User: What chemical problem does a binder face on this DUF6922 domain-containing protein from unclassified Syntrophaceae?

Advisor: The site is mostly helical, with aromatic and aliphatic side chains set among charged ones. A binder has to cover the oily surface while accommodating the polar groups around it. The structures and binding changes discussed here are all computed, not measured.

User: The target sequence is: METEMPAKASTRKESIPARLRPFFWDVEFRRLKLDRDRDLIIRRLLDRGDWEAVQWLRTRFSDRDLKNWLVDRRGAGLSPPKLRFWELVLGLPEQDVNDWLRSKTRQVWDQRAFR

The starting nanobody is: QVQLVESGGGLVQAGDSLRLSCAASGRTSSAKLSGWFRQALGKEREFVAVILSDGYPLYYTDSVKGRFTISRDNAKNTVYLQMNSLKPEDTAVYYCARYVKNKPLNIDKEESYNYWGQGTQVTVSS

In silico complex, binder last:
Amino acid sequence: METEMPAKASTRKESIPARLRPFFWDVEFRRLKLDRDRDLIIRRLLDRGDWEAVQWLRTRFSDRDLKNWLVDRRGAGLSPPKLRFWELVLGLPEQDVNDWLRSKTRQVWDQRAFR
Amino acid sequence: QVQLVESGGGLVQAGDSLRLSCAASGRTSSAKLSGWFRQALGKEREFVAVILSDGYPLYYTDSVKGRFTISRDNAKNTVYLQMNSLKPEDTAVYYCARYVKNKPLNIDKEESYNYWGQGTQVTVSS
């Protein structure tokens, strides 16, 4: 008797293209799931993805979704140049991004994370 | 009025290198981002590389990664494209473009950019 199949195992929407593997060097790529690992995937690809990786990301999340994600985090996890770039693309408020980048807490973190 | 002038194109053999330059003439506007596009015969113009105004290279199209390098000399208001290991598939007219923020930005769409050069031909023979 065939038992129930987990819905998550059958969904193709959660698969991450194999060509993105180089951007996830620090985790087991085959175990990544778009739903569960959403924040890691968004942060990593916005900060370190190539343009094709970013285009894939934008087929899964709207620009409004990505804007809200960045605003909710005040840009944390993105290097300063990438945050400035996404400001232009997503229409982030320039003054807010200025404030985020000038925060003393962020500046200490940026020196550790993006050296 | 801002004029963008590309230079450095030419006819070369596969494996060669070329360096393209894009200089602004006339009054300089405050560009936020600059880029290179190319158009092969019979094809639509395609994105090649973009750089922030502070000189940070942002993105390259996949077919040129590892071979092309975009850079900027702010003192000369000039953007460069260093093209190494050239292939026949790189044959195209190369255009530089500038984004100055006053319309939606999509880096791989022509309509996002405010200013364009007239282009320089690069031909790579096998």

With each chain numbered sequentially, not by an antibody scheme, what does the nanobody mutation P104->K do?

Advisor: It is predicted to bind more tightly. In CDR3, P104 has no stable target contact, while lysine just grazes the target's D63. Opposite charges or a freer backbone may help, though the evidence is thin. Binder F47 also loses contact with target W51, and binder K101 its salt bridge to target E94. The mutation is carried forward.

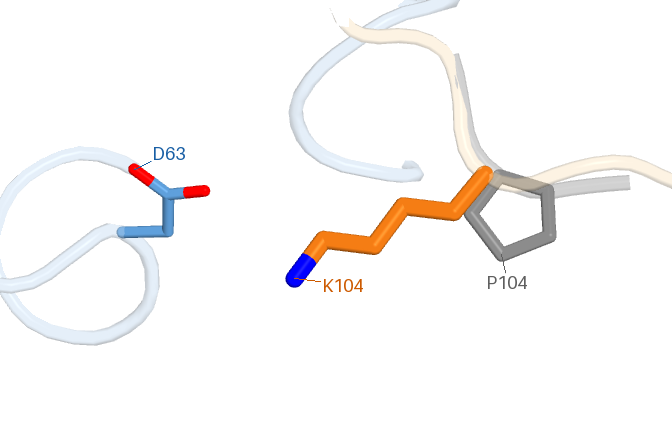
P104->K near target D63, with the old side chain gray, the new one orange and target residues blue. The close-ups each come from a single predicted structure, whose polar contacts are dashed; some don't hold up in repeat predictions, and the text doesn't count them.

User: What about Y56->K?

Advisor: Predicted binding is essentially unchanged. This CDR2 tyrosine rests against the target's P81, and lysine makes no lasting contact, so that packing appears dispensable. Tyrosine stays.

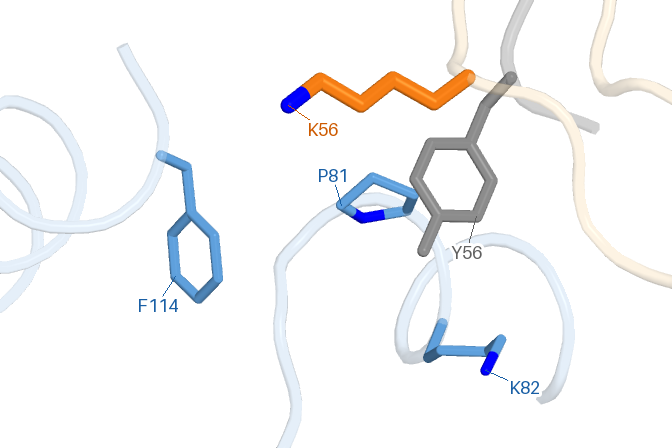
Y56->K with target P81, K82 and F114.

User: And K32->I?

Advisor: It is predicted to be very harmful. K32 in CDR1 lies against the target's L88, probably using the hydrocarbon part of its side chain. Isoleucine might seem a natural partner for leucine, but the variant has no reliable modelled pose, so the cause is uncertain. Lysine is kept.

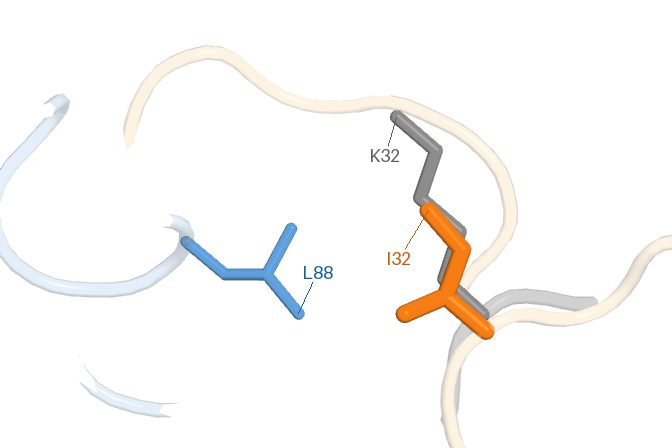
K32->I beside target L88.

User: How does Y59->D fare?

Advisor: Predicted binding is greatly reduced. Y59 in CDR2 spreads across the target's D50, W51, V54 and F85. Aspartate would replace a broad ring with a small negative group beside D50, plausibly a poor match, though the variant cannot be placed with confidence. Y59 remains.

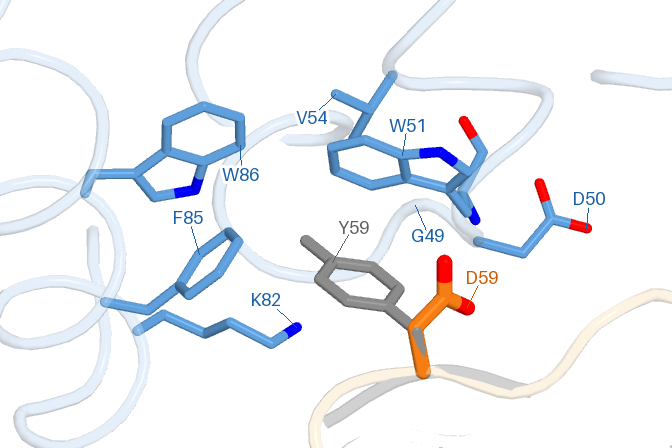
Y59->D, laid onto the earlier design's pose, with target G49, D50, W51, V54, K82, F85 and W86.

User: What happens with S53->G?

Advisor: Predicted binding is improved. Neither residue at this CDR2 position touches the target consistently, so contacts don't explain the gain. Glycine allows backbone angles that may suit the loop. It joins K104 in the best design so far.

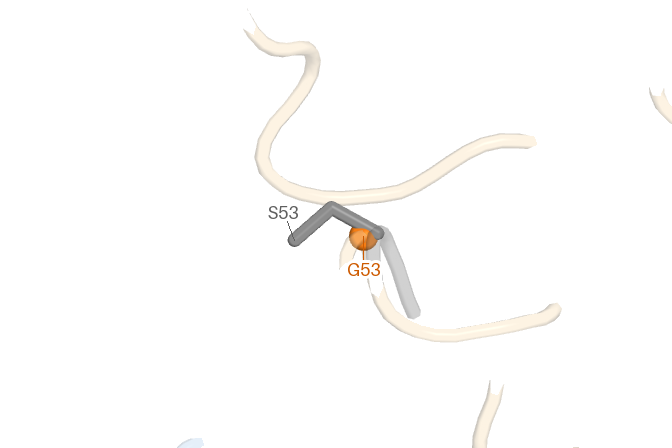
S53->G, with no target residue close enough to draw.

User: And the nanobody's D54->S?

Advisor: This variant is predicted to bind more tightly. Again, neither the old nor the new CDR2 side chain has a steady partner on the target. Removing a negative charge could alter the loop's shape or electrostatics, but that is conjecture. S54 is carried forward.

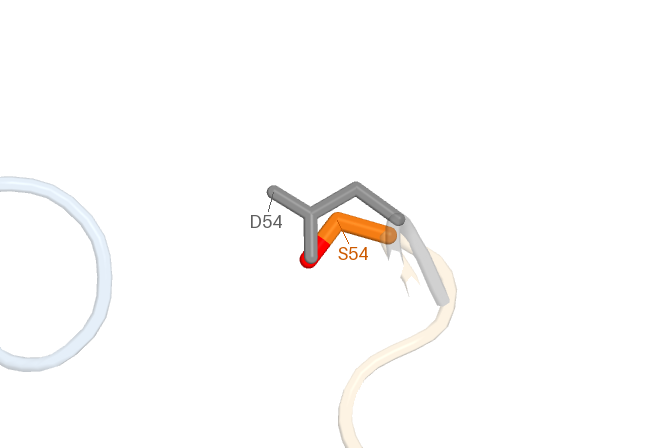
D54->S, with no target residue near enough to show.

User: What does L105->F do?

Advisor: It is predicted to bind much more weakly. L105 in CDR3 nestles against the target's L88 and V89, whereas phenylalanine keeps only V89. Binder L33 and Y99 pick up L88, but binder L52 loses the contact it has by now with target F85, and binder D108 its hydrogen bond to target W51. The larger ring seems to unsettle the surrounding fit, so leucine stays.

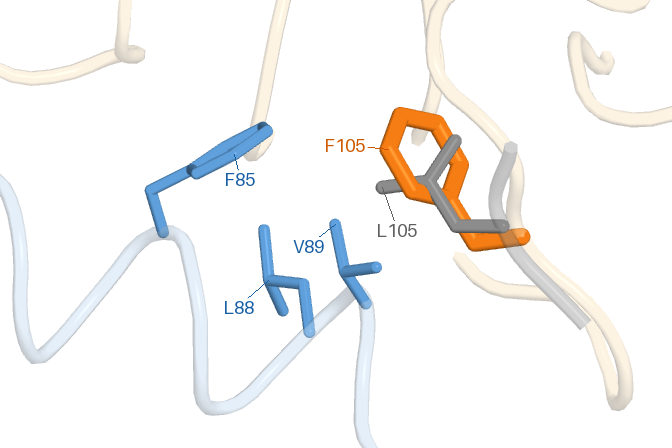
L105->F with target F85, L88 and V89.

User: What about D108->L?

Advisor: Predicted binding is sharply reduced. D108 in CDR3 lies against the target's W51 and hydrogen-bonds to W51 and Q55. Leucine preserves the packing but has no side-chain acceptor, which suggests that this edge of the patch needs a polar partner. Aspartate is retained.

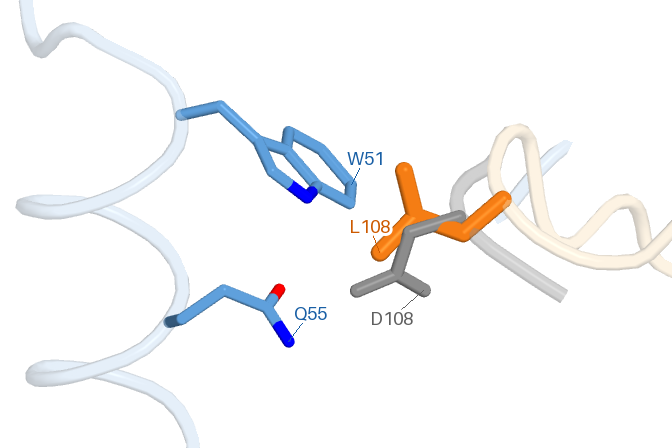
D108->L with target W51 and Q55.

User: How about L33->F?

Advisor: The mutation is predicted to be very harmful. L33 in CDR1 touches the target's F85. Phenylalanine reaches L88 as well, but binder L52 loses F85. The extra bulk may crowd the side chains sharing that ring, and L33 is kept.

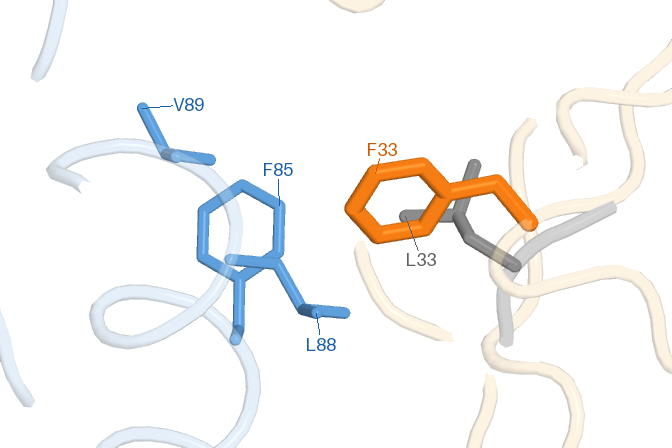
L33->F with target F85, L88 and V89.

User: What is the effect of Y56->M?

Advisor: This variant is predicted to bind far more weakly. Methionine meets the target's P81 as tyrosine does, while binder L52 loses contact with target F85. Since lysine is tolerated here, the missing ring alone cannot account for the drop. Tyrosine stays.

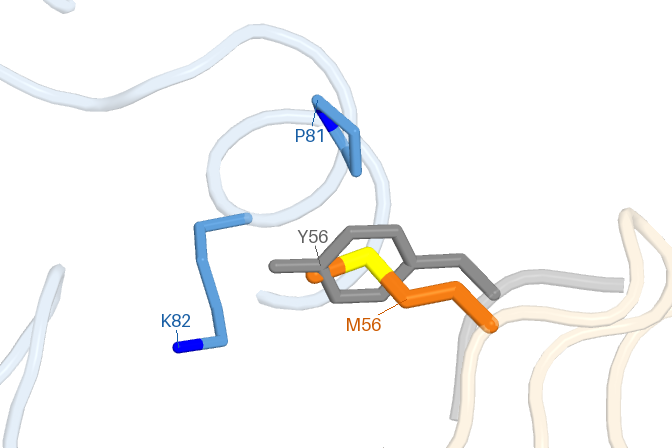
Y56->M with target P81 and K82.

User: And L52->Y?

Advisor: Predicted binding is greatly reduced. L52 in CDR2 spans the target's P81 and F85, and tyrosine gives them up to lie against R84. It is probably too long for the spot that leucine fills, so L52 remains.

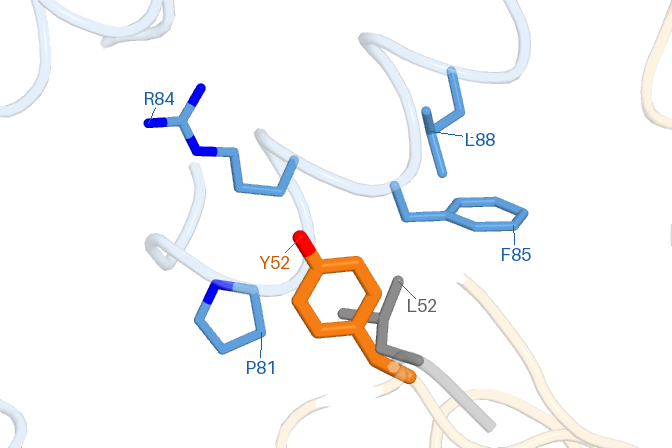
L52->Y with target P81, R84, F85 and L88.

User: What does Y99->N do?

Advisor: It is predicted to bind much more weakly. Y99 in CDR3 touches the target's L88 in the starting design but has no stable target contact in the best design so far. Asparagine has none either, yet binder L105 loses L88. The tyrosine may brace the loop from behind, and it is kept.

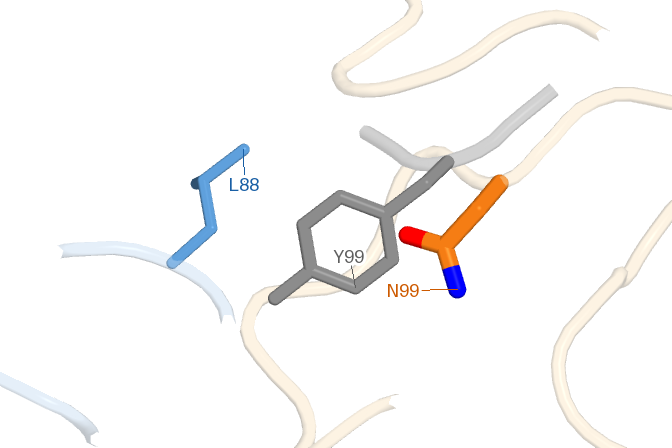
Y99->N near target L88.

User: And Y99->L?

Advisor: That is predicted to be very harmful too. Leucine makes no steady target contact, and binder L105 again comes away from target L88. With polar and aliphatic replacements behaving alike, the support probably depends on tyrosine's shape or hydroxyl. Y99 stays.

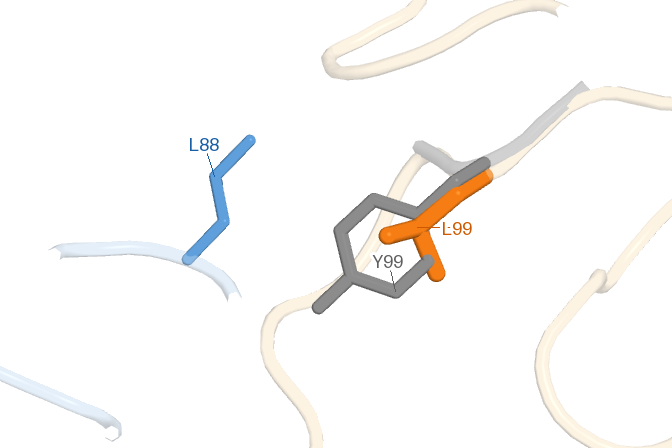
Y99->L near target L88.

User: How does Y56->W fare?

Advisor: It is predicted to be harmless. Tryptophan rests on the target's P81 just as tyrosine does. There seems to be room for a larger ring but no reward for it, so it is not adopted.

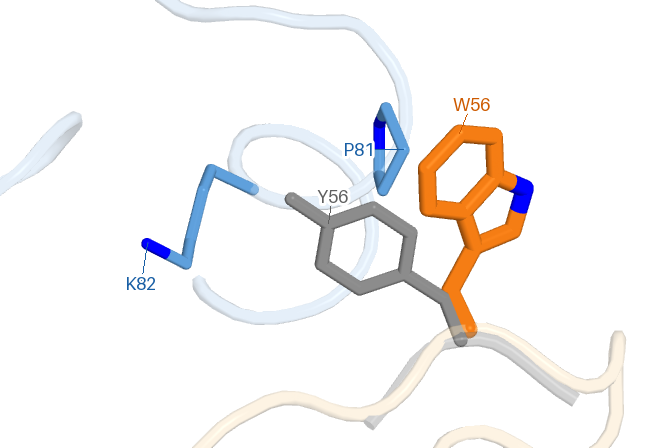
Y56->W with target P81 and K82.

User: What about Y56->D?

Advisor: Predicted binding is about the same. Aspartate still touches the target's P81, binder Y59 gains target K82, and binder L52 loses target F85. That same loss accompanies methionine, so it cannot by itself explain methionine's result. Tyrosine is retained.

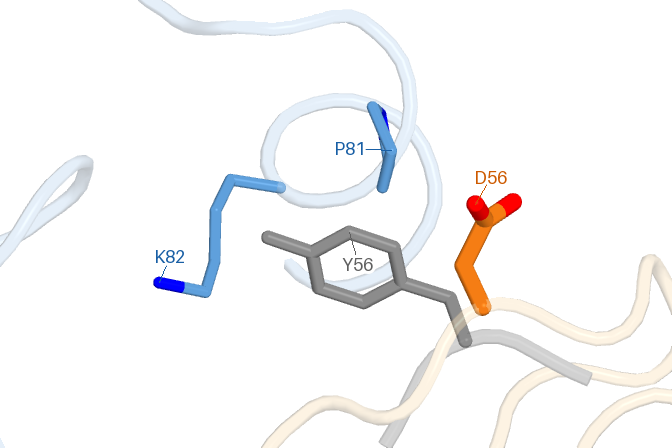
Y56->D with target P81 and K82.

User: What happens with N106->R?

Advisor: Predicted binding is essentially unchanged. N106 in CDR3 hydrogen-bonds to the target's R58. Arginine instead forms a salt bridge with target D63 while bringing its positive charge near R58, and binder D108 loses its hydrogen bond to target W51. The gains and losses may cancel. Asparagine stays.

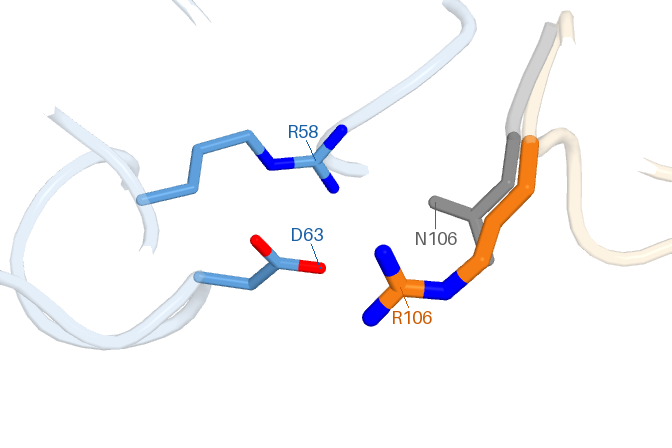
N106->R with target R58 and D63.

User: And I107->L?

Advisor: The variant is predicted to bind more weakly. Both isomers at this CDR3 position contact the target's W51 and F85, and binder Y99 gains target L88. The contacts show no obvious defect, though isoleucine's branch near the backbone may fit those rings better. I107 is kept.

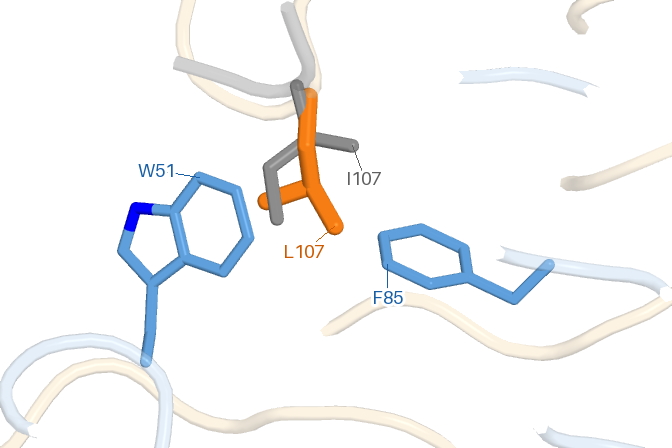
I107->L with target W51 and F85.

User: What about I107->F?

Advisor: Predicted binding is reduced. Phenylalanine also reaches the target's W51 and F85, so the partners are the same. As with leucine, the likely difference is shape, and isoleucine stays.

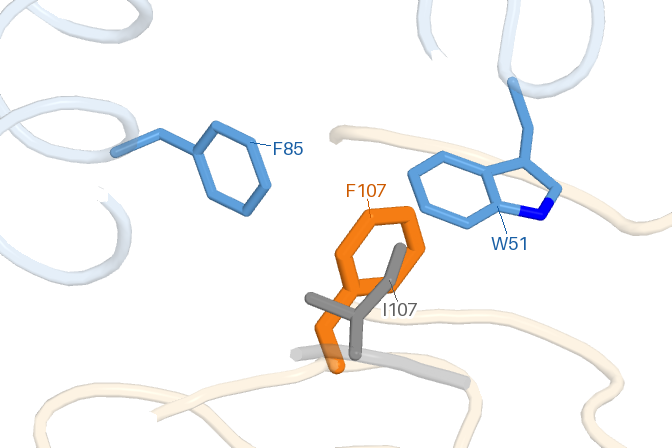
I107->F with target W51 and F85.

User: Where does that leave the design?

Advisor: The best design overall carries S53->G + D54->S + P104->K. It is predicted to bind much more tightly than the starting nanobody, with a confidently modelled interface.

Its sequence is: QVQLVESGGGLVQAGDSLRLSCAASGRTSSAKLSGWFRQALGKEREFVAVILGSGYPLYYTDSVKGRFTISRDNAKNTVYLQMNSLKPEDTAVYYCARYVKNKKLNIDKEESYNYWGQGTQVTVSS

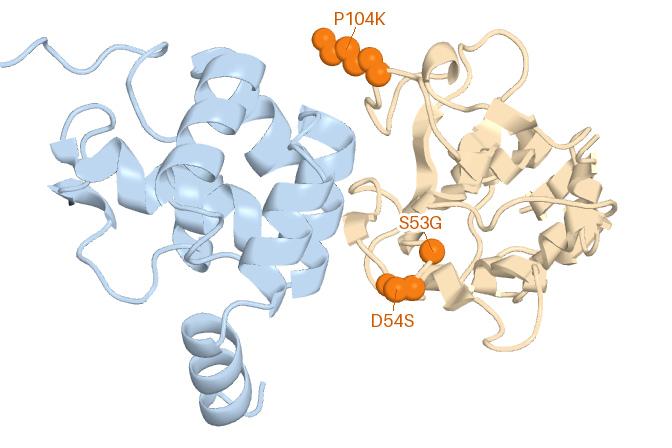
The final complex, with the target pale blue, the binder pale orange and the side chains that differ from the start as orange spheres.

User: What does this target want from a binder?

Advisor: The predictions favor close-fitting hydrophobic cover for the target's W51, F85 and L88. On the binder, that means tyrosine at 59, isoleucine at 107 and leucines at 33, 52 and 105, with Y99 apparently supporting CDR3. They also favor binder K32 against target L88, and a hydrogen-bond acceptor, binder D108, facing target W51 and Q55.

The predicted gains come from loop positions that have little or no target contact: the binder's G53, S54 and K104. Binder position 106 tolerates arginine, and 56 accepts lysine, tryptophan or aspartate, though not methionine. The changes to avoid are aromatic rings in place of the aliphatic contact residues, smaller side chains at 59 or 99, and aliphatic substitutes for K32 or D108.